# Designing a minibinder against a DUF4437 domain

A surface that mixes oily and polar groups poses a double problem: a binder must cover the hydrocarbon without stranding hydrogen-bonding groups away from water. The site on this DUF4437 domain-containing protein from Pseudomonadota is such a surface. It combines nonpolar proline, leucine and valine with threonine, asparagine and charged side chains, spread over loops, strands and a short helix.

Target sequence: MGAMNYVSLVAGLALSLTVSGVYGADDLPSGAVRITPKELKWGPGRLPGQELAPLLGDGTKPGPYVQRVKFPANYTAQAHSHPEDRTYTVISGTWYVGYGDKLDPAKLKALPAGSFHTEPANVSHFVVTKKEGAIVQISGTGPTATKFVDPAHAPKK

Starting binder, 65 residues: NDDLTEEELEKQFQAFLVVFLEPDDSEEDLRQRLQKVKEEAGGKLSNYDVFIEFMQKYMERKSKQ

Folding the sequences together gives this model.
């Protein structure tokens, strides 16, 4: 003699209305940044032919910065350095970078989109782009500057 | 002090070809262009600066295509 009673769970079908996406971007906490690619504010870069869009801070001032820099097709930046440690993420195109005091094609490494590299403080490096150009995201602690190993190699305005 | 010997210039040119040569380029044509830059410099440019001018002219031509 064993009767098994089970408790029926009443599963109500509730229509849940999900509220998604109704809040405006202006509701961010103080210090928060949330930017789509179309919201980037592109302007003239620090060197001729480049464009720059800030994401965080200002690289010309003390403090943390993040920026994107757009390099045109077939661009050459001859050997130069920066006073601060930098990190680079390649967003699009292909970034050809090498280290040393003179541009040397044998030292270039192709870094396609998704690649990462660093530029330690005062370490000389050089960059080339081909027909794809490149967009890189750069972070560091400002103030930044650019010092060409040979001043005659600095791009002219 | 830092100029390339002729052998080093050739190595630099070969390294350039590895990175930059495209299917529509001719190695022979590019070599002739390097020599033309050297000849037109008339000894006023180091071999390294000859190579850099050659490379800059190459990049300029590619930008116009």

The binder met the site mainly with two helices. On helix 1, Q12, A15 and F16 gathered around target P105, while V19 and F20 reached target Y96, L108 and V128. On helix 3, Y48, I52 and M55 lined target L103, F51 touched P105, and M59 lay against N74.

All structures and outcomes here were computed from models of the interface, and none was measured. Each mutant was made from, and compared with, the best design so far, called the template.

## A15E/F20W/M59I

The first mutant, A15E/F20W/M59I, was a far poorer predicted binder, and could not be placed reliably on the target. In the template, A15 sat against target P105 and A106, F20 against L108 and V128, and M59 against N74. A charged glutamate and a bulky indole could each have disrupted a close nonpolar fit, though the three changes could not be judged separately.

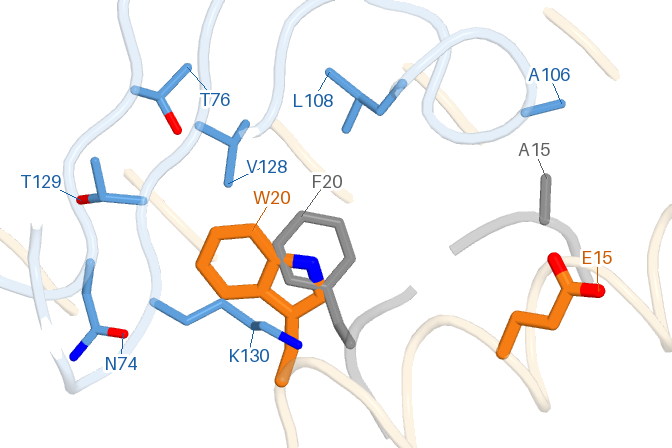
F20W and A15E near target A106, L108 and V128, with old side chains in gray, new ones in orange and target residues in blue. In every panel, a dashed line is a polar contact in that particular model; the description keeps to bonds found in a majority of the models.

## F20W/Q56N/M59N

F20W/Q56N/M59N was predicted to be strongly deleterious, with no dependable binding geometry. On helix 3, Q56 had only grazed target Q78, whereas M59 had rested on N74. Tryptophan at position 20 was shared with the previous mutant, suggesting limited room beside target L108 and V128, but both mutants had also lost M59.

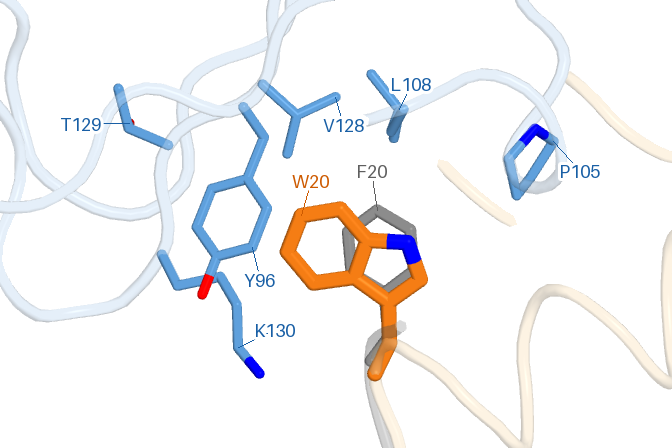
F20W laid onto the template's pose, near target Y96, L108 and V128.

## I52A/K62R

With I52A/K62R, the modelled interaction became much weaker and the binder's position uncertain. Alanine removed most of the helix 3 side chain that had covered target L103. K62 had only brushed target N74, and arginine kept its charge, so lost hydrophobic contact was the likelier cause.

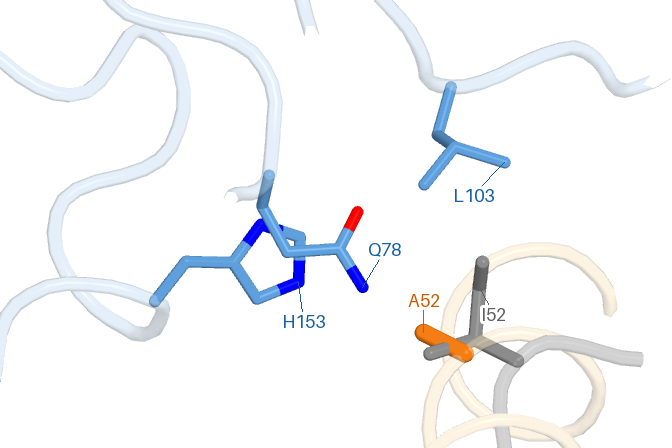
I52A beside target Q78, L103 and H153.

## Y48M/D49L

Y48M/D49L underperformed badly in silico and gave no trustworthy complex. Y48 had done two jobs, lying against target K102 and hydrogen-bonding to the backbone of L103. Methionine has neither a flat ring nor a hydroxyl with which to reproduce that arrangement. D49 had scarcely reached target H153, although its replacement may also have contributed.

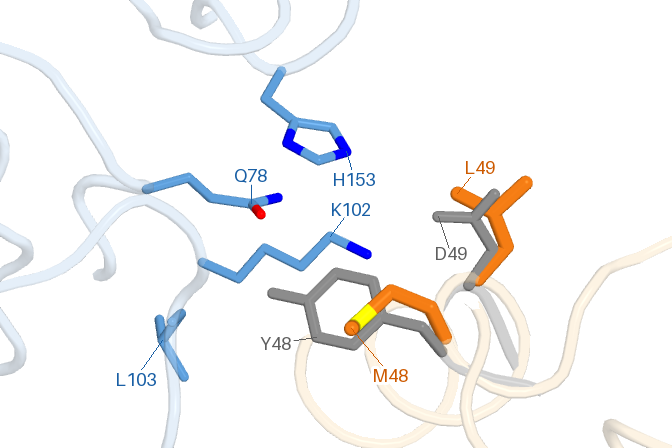
Y48M and D49L laid onto the template's pose, near target Q78, K102, L103 and H153.

## Q12V/F51L/M59Q

Q12V/F51L/M59Q was predicted to be harmful. V12 still touched target P105, but the smaller L51 hardly reached it, and binder M55 now contacted that proline. Q59 stayed against target N74 and added a hydrogen bond to the backbone of T129. Aromatic rings stack well on proline, so losing F51 may have cost more than the new bond supplied.

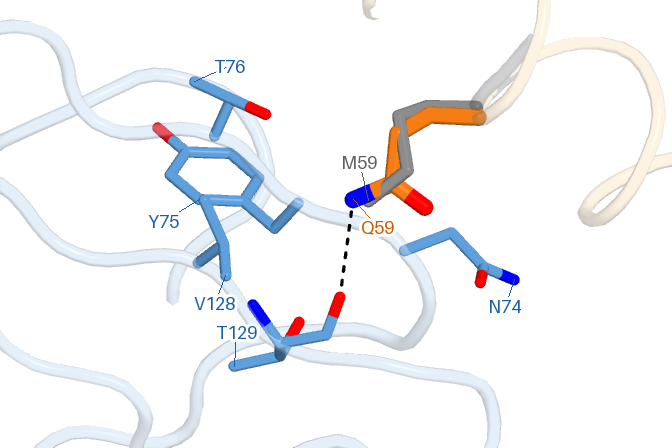
M59Q among target N74, T76, V128 and T129.

## I52M

The single change I52M was predicted to be beneficial, and this mutant became the template. Methionine contacted target L103, as isoleucine had, and farther along helix 3, K62 settled against target N74. A longer, unbranched side chain may have fitted the leucine more comfortably and let the helix adjust. In this model, binder M55 contacted L103 but no longer V128, and D2 lacked its earlier backbone hydrogen bond to target K102.

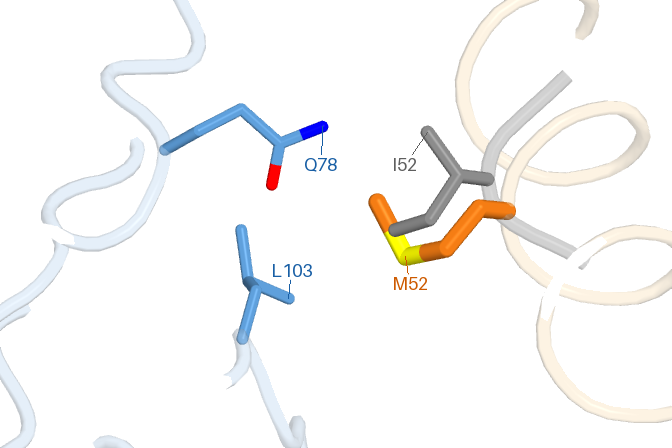
I52M beside target Q78 and L103.

## D2P/M55H

D2P/M55H made a much poorer predicted binder, whose placement was unresolved. D2, in the N-terminal loop, had no persistent target contact in this template. M55 lay against target L103, so exchanging its flexible nonpolar chain for a polar ring was the more direct disturbance to the interface.

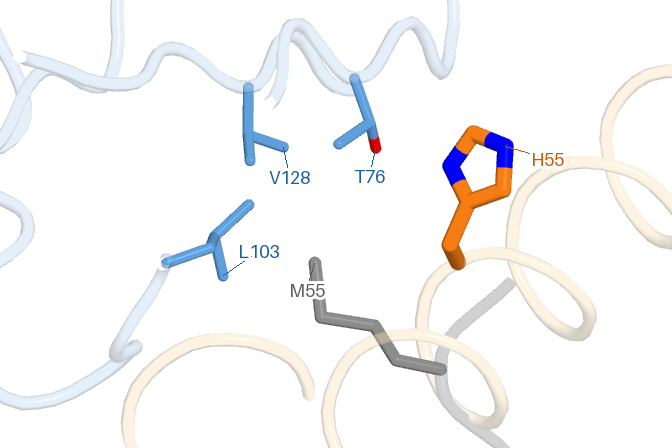
M55H laid onto the template's pose, near target T76, L103 and V128.

## S63A

S63A alone weakened the modelled interaction. Near the end of helix 3, serine had made glancing contact with target A73 and N74, and alanine retained only a light touch on N74. The hydroxyl may have suited this polar edge, but such faint contacts did not explain the loss well.

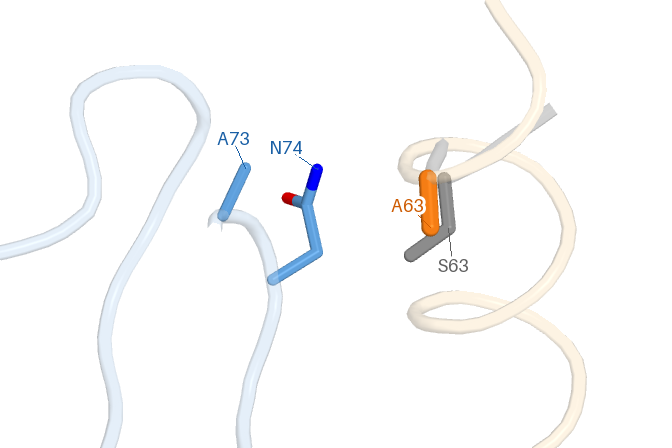
S63A beside target A73 and N74.

## Q12M/F16L/E22R

Q12M/F16L/E22R was predicted to be very harmful, leaving no credible bound arrangement. Q12 and F16 had both contacted target P105, and the loop residue E22 had lain against target K130. The mutant removed an aromatic ring from the proline and put a positive charge near a lysine. Either could have been costly.

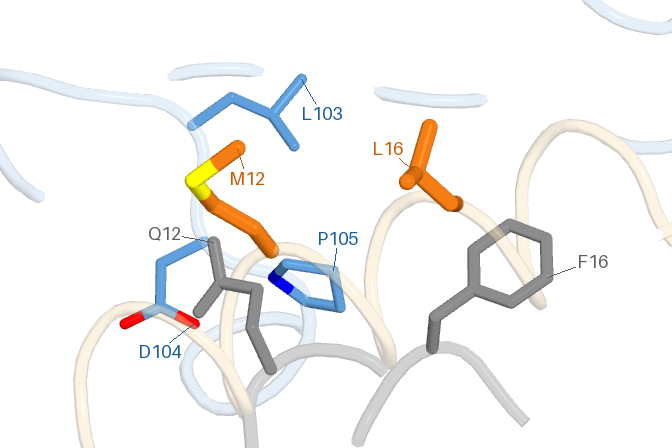
Q12M and F16L laid onto the template's pose, near target L103, D104 and P105.

## D2P/Q12Y/M55H

In silico, D2P/Q12Y/M55H fell far below the template and could not be docked with confidence. Tyrosine replaced a glutamine that had touched target P105. Because D2P/M55H had already fared very poorly, the result said little about tyrosine, except that it did not rescue that pair.

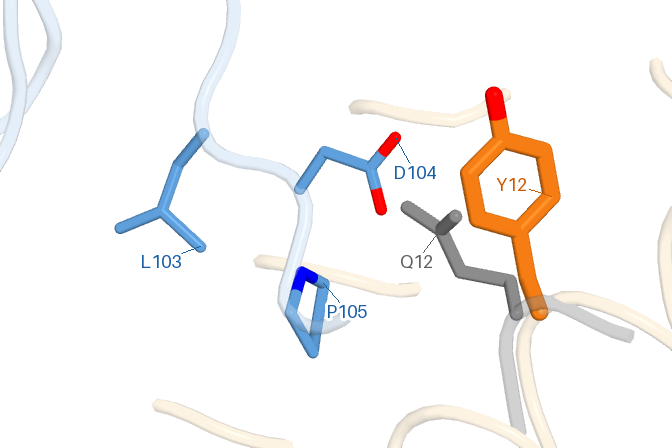
Q12Y laid onto the template's pose, near target L103, D104 and P105.

## M55H

On its own, M55H was predicted to be strongly deleterious, and no reliable complex emerged. Histidine was therefore enough to spoil this template without D2P. It probably failed to replace methionine's contact with target L103, or to find a compensating polar partner in this setting.

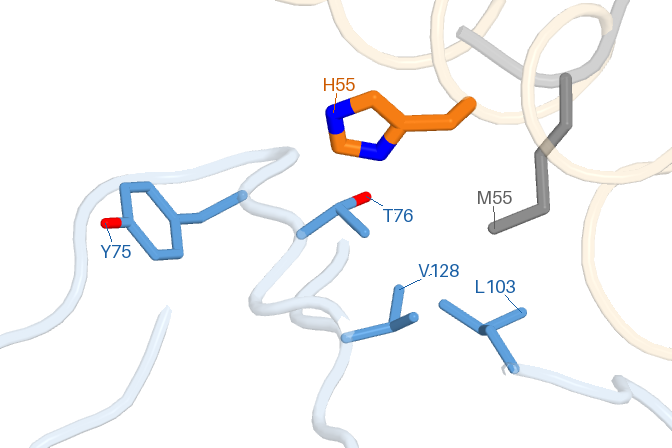
M55H laid onto the template's pose, near target Y75, T76, L103 and V128.

## E7K/M55H/S63A

The modelled interaction was also much weaker with E7K/M55H/S63A, and its geometry was undetermined. E7, on helix 1, had no lasting contact with the target. The other two changes, beside target L103 and N74, had each been unfavorable alone on this template, and combining them with the charge reversal brought no recovery.

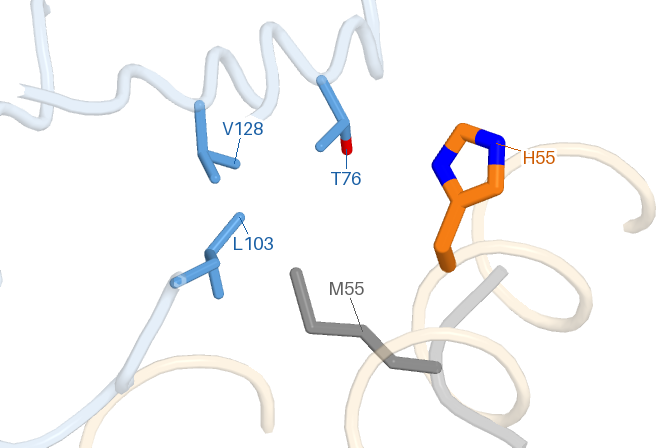
M55H laid onto the template's pose, with target T76, L103 and V128.

## Q12R/F16Y/K62L

Q12R/F16Y/K62L was a far poorer predicted binder, with no convincing position on the target. Q12 and F16 had flanked target P105, where the changes introduced a charge and a hydroxyl. K62 had both leaned on target N74 and made a backbone hydrogen bond with it. With both ends of the interface altered, no single cause could be assigned.

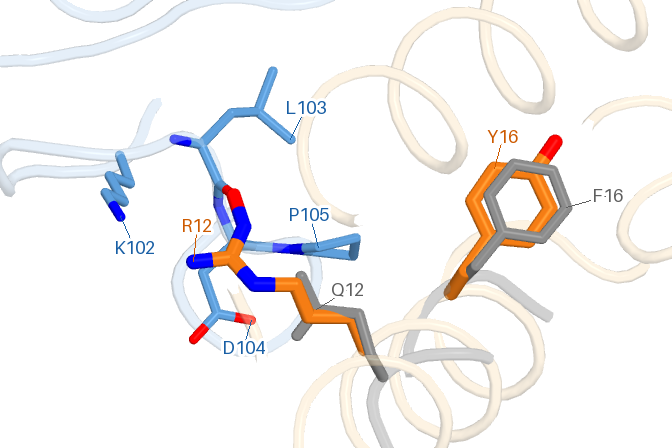
Q12R and F16Y near target K102, L103, D104 and P105.

## N1S/Q12Y/Q56N

N1S/Q12Y/Q56N outperformed the template in silico and replaced it, carrying all three changes forward along with M52. Y12 contacted target D104 as well as P105, extending the reach of helix 1. Position 1 remained without a stable contact, and N56 came into light contact with target T76. Elsewhere, binder S63 gained a hydrogen bond to target N74, while K62 stopped resting against it.

The broad tyrosine ring on the proline and its neighbor was the most plausible source of the gain, although no mutant isolated it.

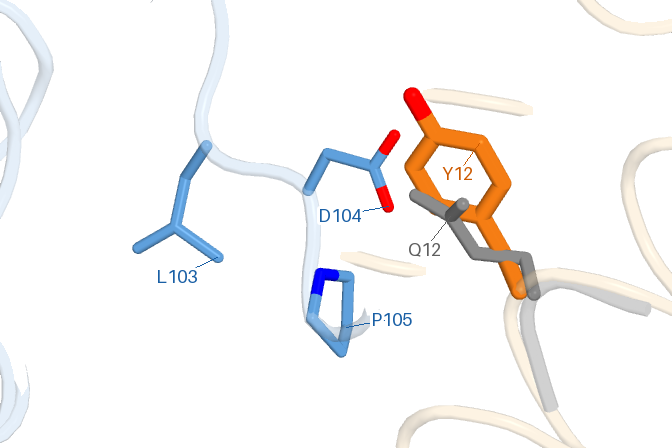
Q12Y beside target L103, D104 and P105.

## M55H/E60A

On the new template, M55H/E60A was predicted to be highly deleterious. The binder shifted on the target, H55 made no lasting contact where methionine had met target L103, and the hydrogen bond from S63 to target N74 disappeared. Position 60 was clear of the target before and after, which cast suspicion mainly on the histidine.

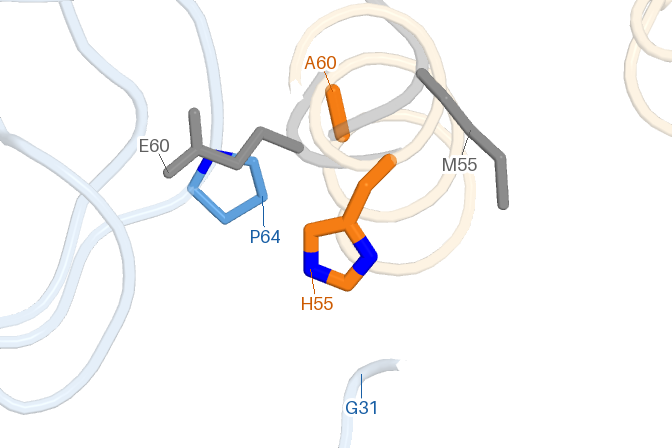
M55H and E60A, with the old binder laid onto the new pose and target G31 and P64 drawn.

## F51M/M55W

F51M/M55W greatly weakened the modelled interaction and left the binding mode in doubt. These changes, a helical turn apart, took an aromatic ring away from target P105 and put a large one beside L103. Both residues remained hydrophobic, so shape seemed to matter as well as oiliness.

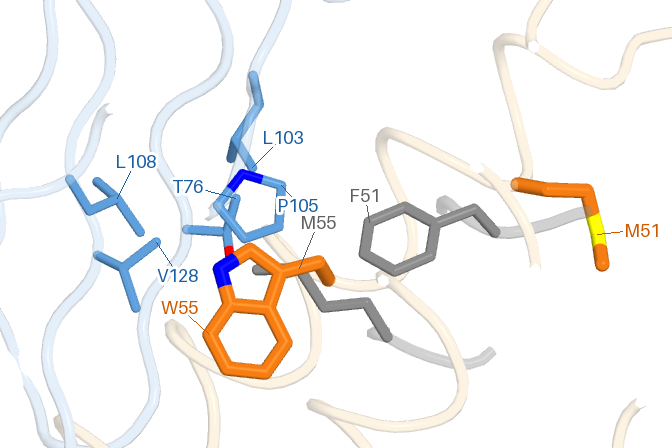
M55W and F51M laid onto the template's pose, near target L103, P105 and V128.

## M55H on the Y12 template

M55H alone again underperformed by a wide margin in silico, without a well-defined complex. The methionine contact with target L103 was given up, and the presence of S1, Y12 and N56 was not sufficient to accommodate the histidine.

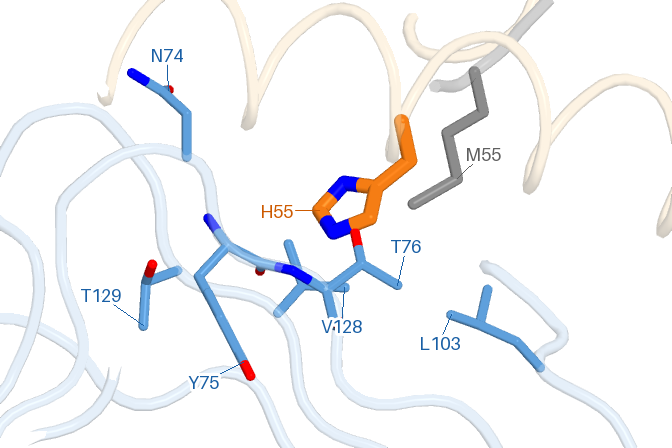
M55H laid onto the template's pose, near target N74, T76, L103 and V128.

## E22D/Y48Q

E22D/Y48Q was predicted to be severely harmful, and the binder could not be positioned with any certainty. E22 only skimmed target K130 in this template, and aspartate preserved its charge. Y48 still lay on target K102 and bonded to the L103 backbone. Glutamine can form hydrogen bonds but lacks tyrosine's reach and ring, making it the likelier liability.

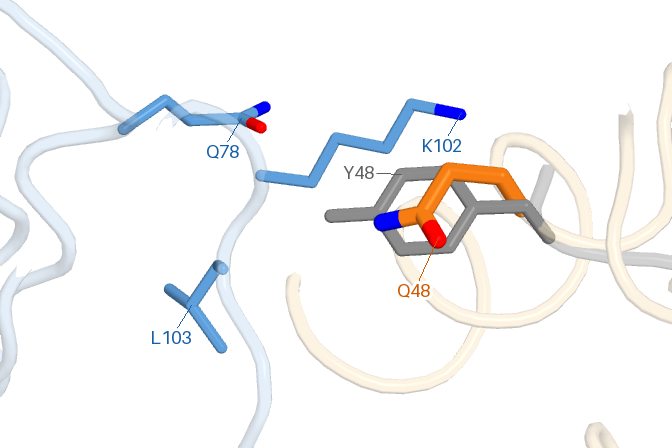
Y48Q beside target Q78, K102 and L103.

## M55H/S63A

M55H/S63A was a better predicted binder than the template, and both changes were kept. H55 formed a hydrogen bond to target T76 in place of methionine's contact with L103. A63 gave up serine's hydrogen bond to target N74 and only grazed that residue, while binder K62 lay against it once more.

Since M55H alone had been very unfavorable on the same template, S63A made the difference to histidine's fate. Releasing the bond to N74 may have let helix 3 settle where histidine could reach the threonine. That inference was incomplete, because the same pair had fared badly on the earlier template when accompanied by E7K. The benefit apparently depended on the rest of the sequence too.

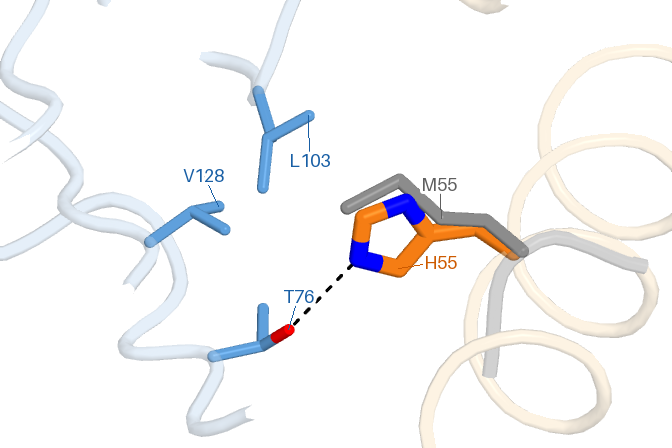
M55H beside target T76, L103 and V128.

## The resulting design

The last mutant was the best overall. It carried N1S/Q12Y/I52M/M55H/Q56N/S63A, had a confidently modelled interface, and was a far better predicted binder than the starting design.

Final sequence: SDDLTEEELEKYFQAFLVVFLEPDDSEEDLRQRLQKVKEEAGGKLSNYDVFMEFHNKYMERKAKQ

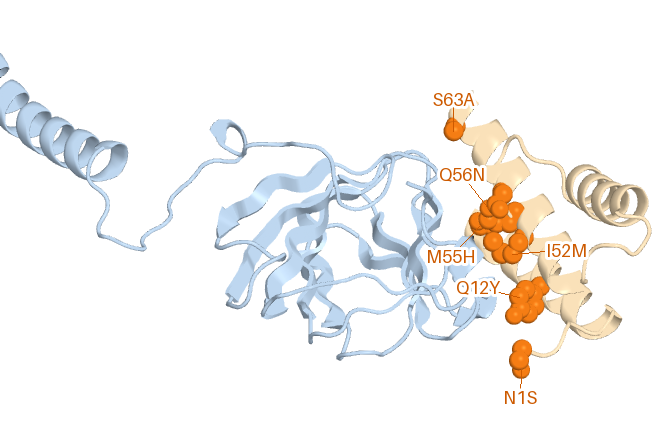
The final complex, with the target in pale blue, the binder in pale orange and side chains that differ from the start as orange spheres.

## What this target wants from a binder

The predictions favor a largely nonpolar core with aromatic rings at its key contacts. Target P105 was best covered by binder Y12, the small A15 and F51. V19 and F20 extended this surface over target Y96, L108 and V128, and V19 also made a backbone hydrogen bond with K130. At target L103, the models favor a flexible methionine at binder position 52 and a tyrosine at 48, which can both lie along K102 and bond to the L103 backbone.

At the polar edge, they favor the long side chains of M59 and K62 against target N74. Histidine at 55, bonded to target T76, was preferred only with A63 in the sequence containing S1, Y12 and N56. In every other setting tried, designs with methionine there did better.

The predictions argue against shrinking position 52, removing the rings at 48 or 51, placing tryptophan at 20 or 55, and putting a charge at 15. These cautions are provisional, because each came from mutants with several changes. More generally, they favor trading a hydrophobic contact for a polar one only where the new group can reach a partner.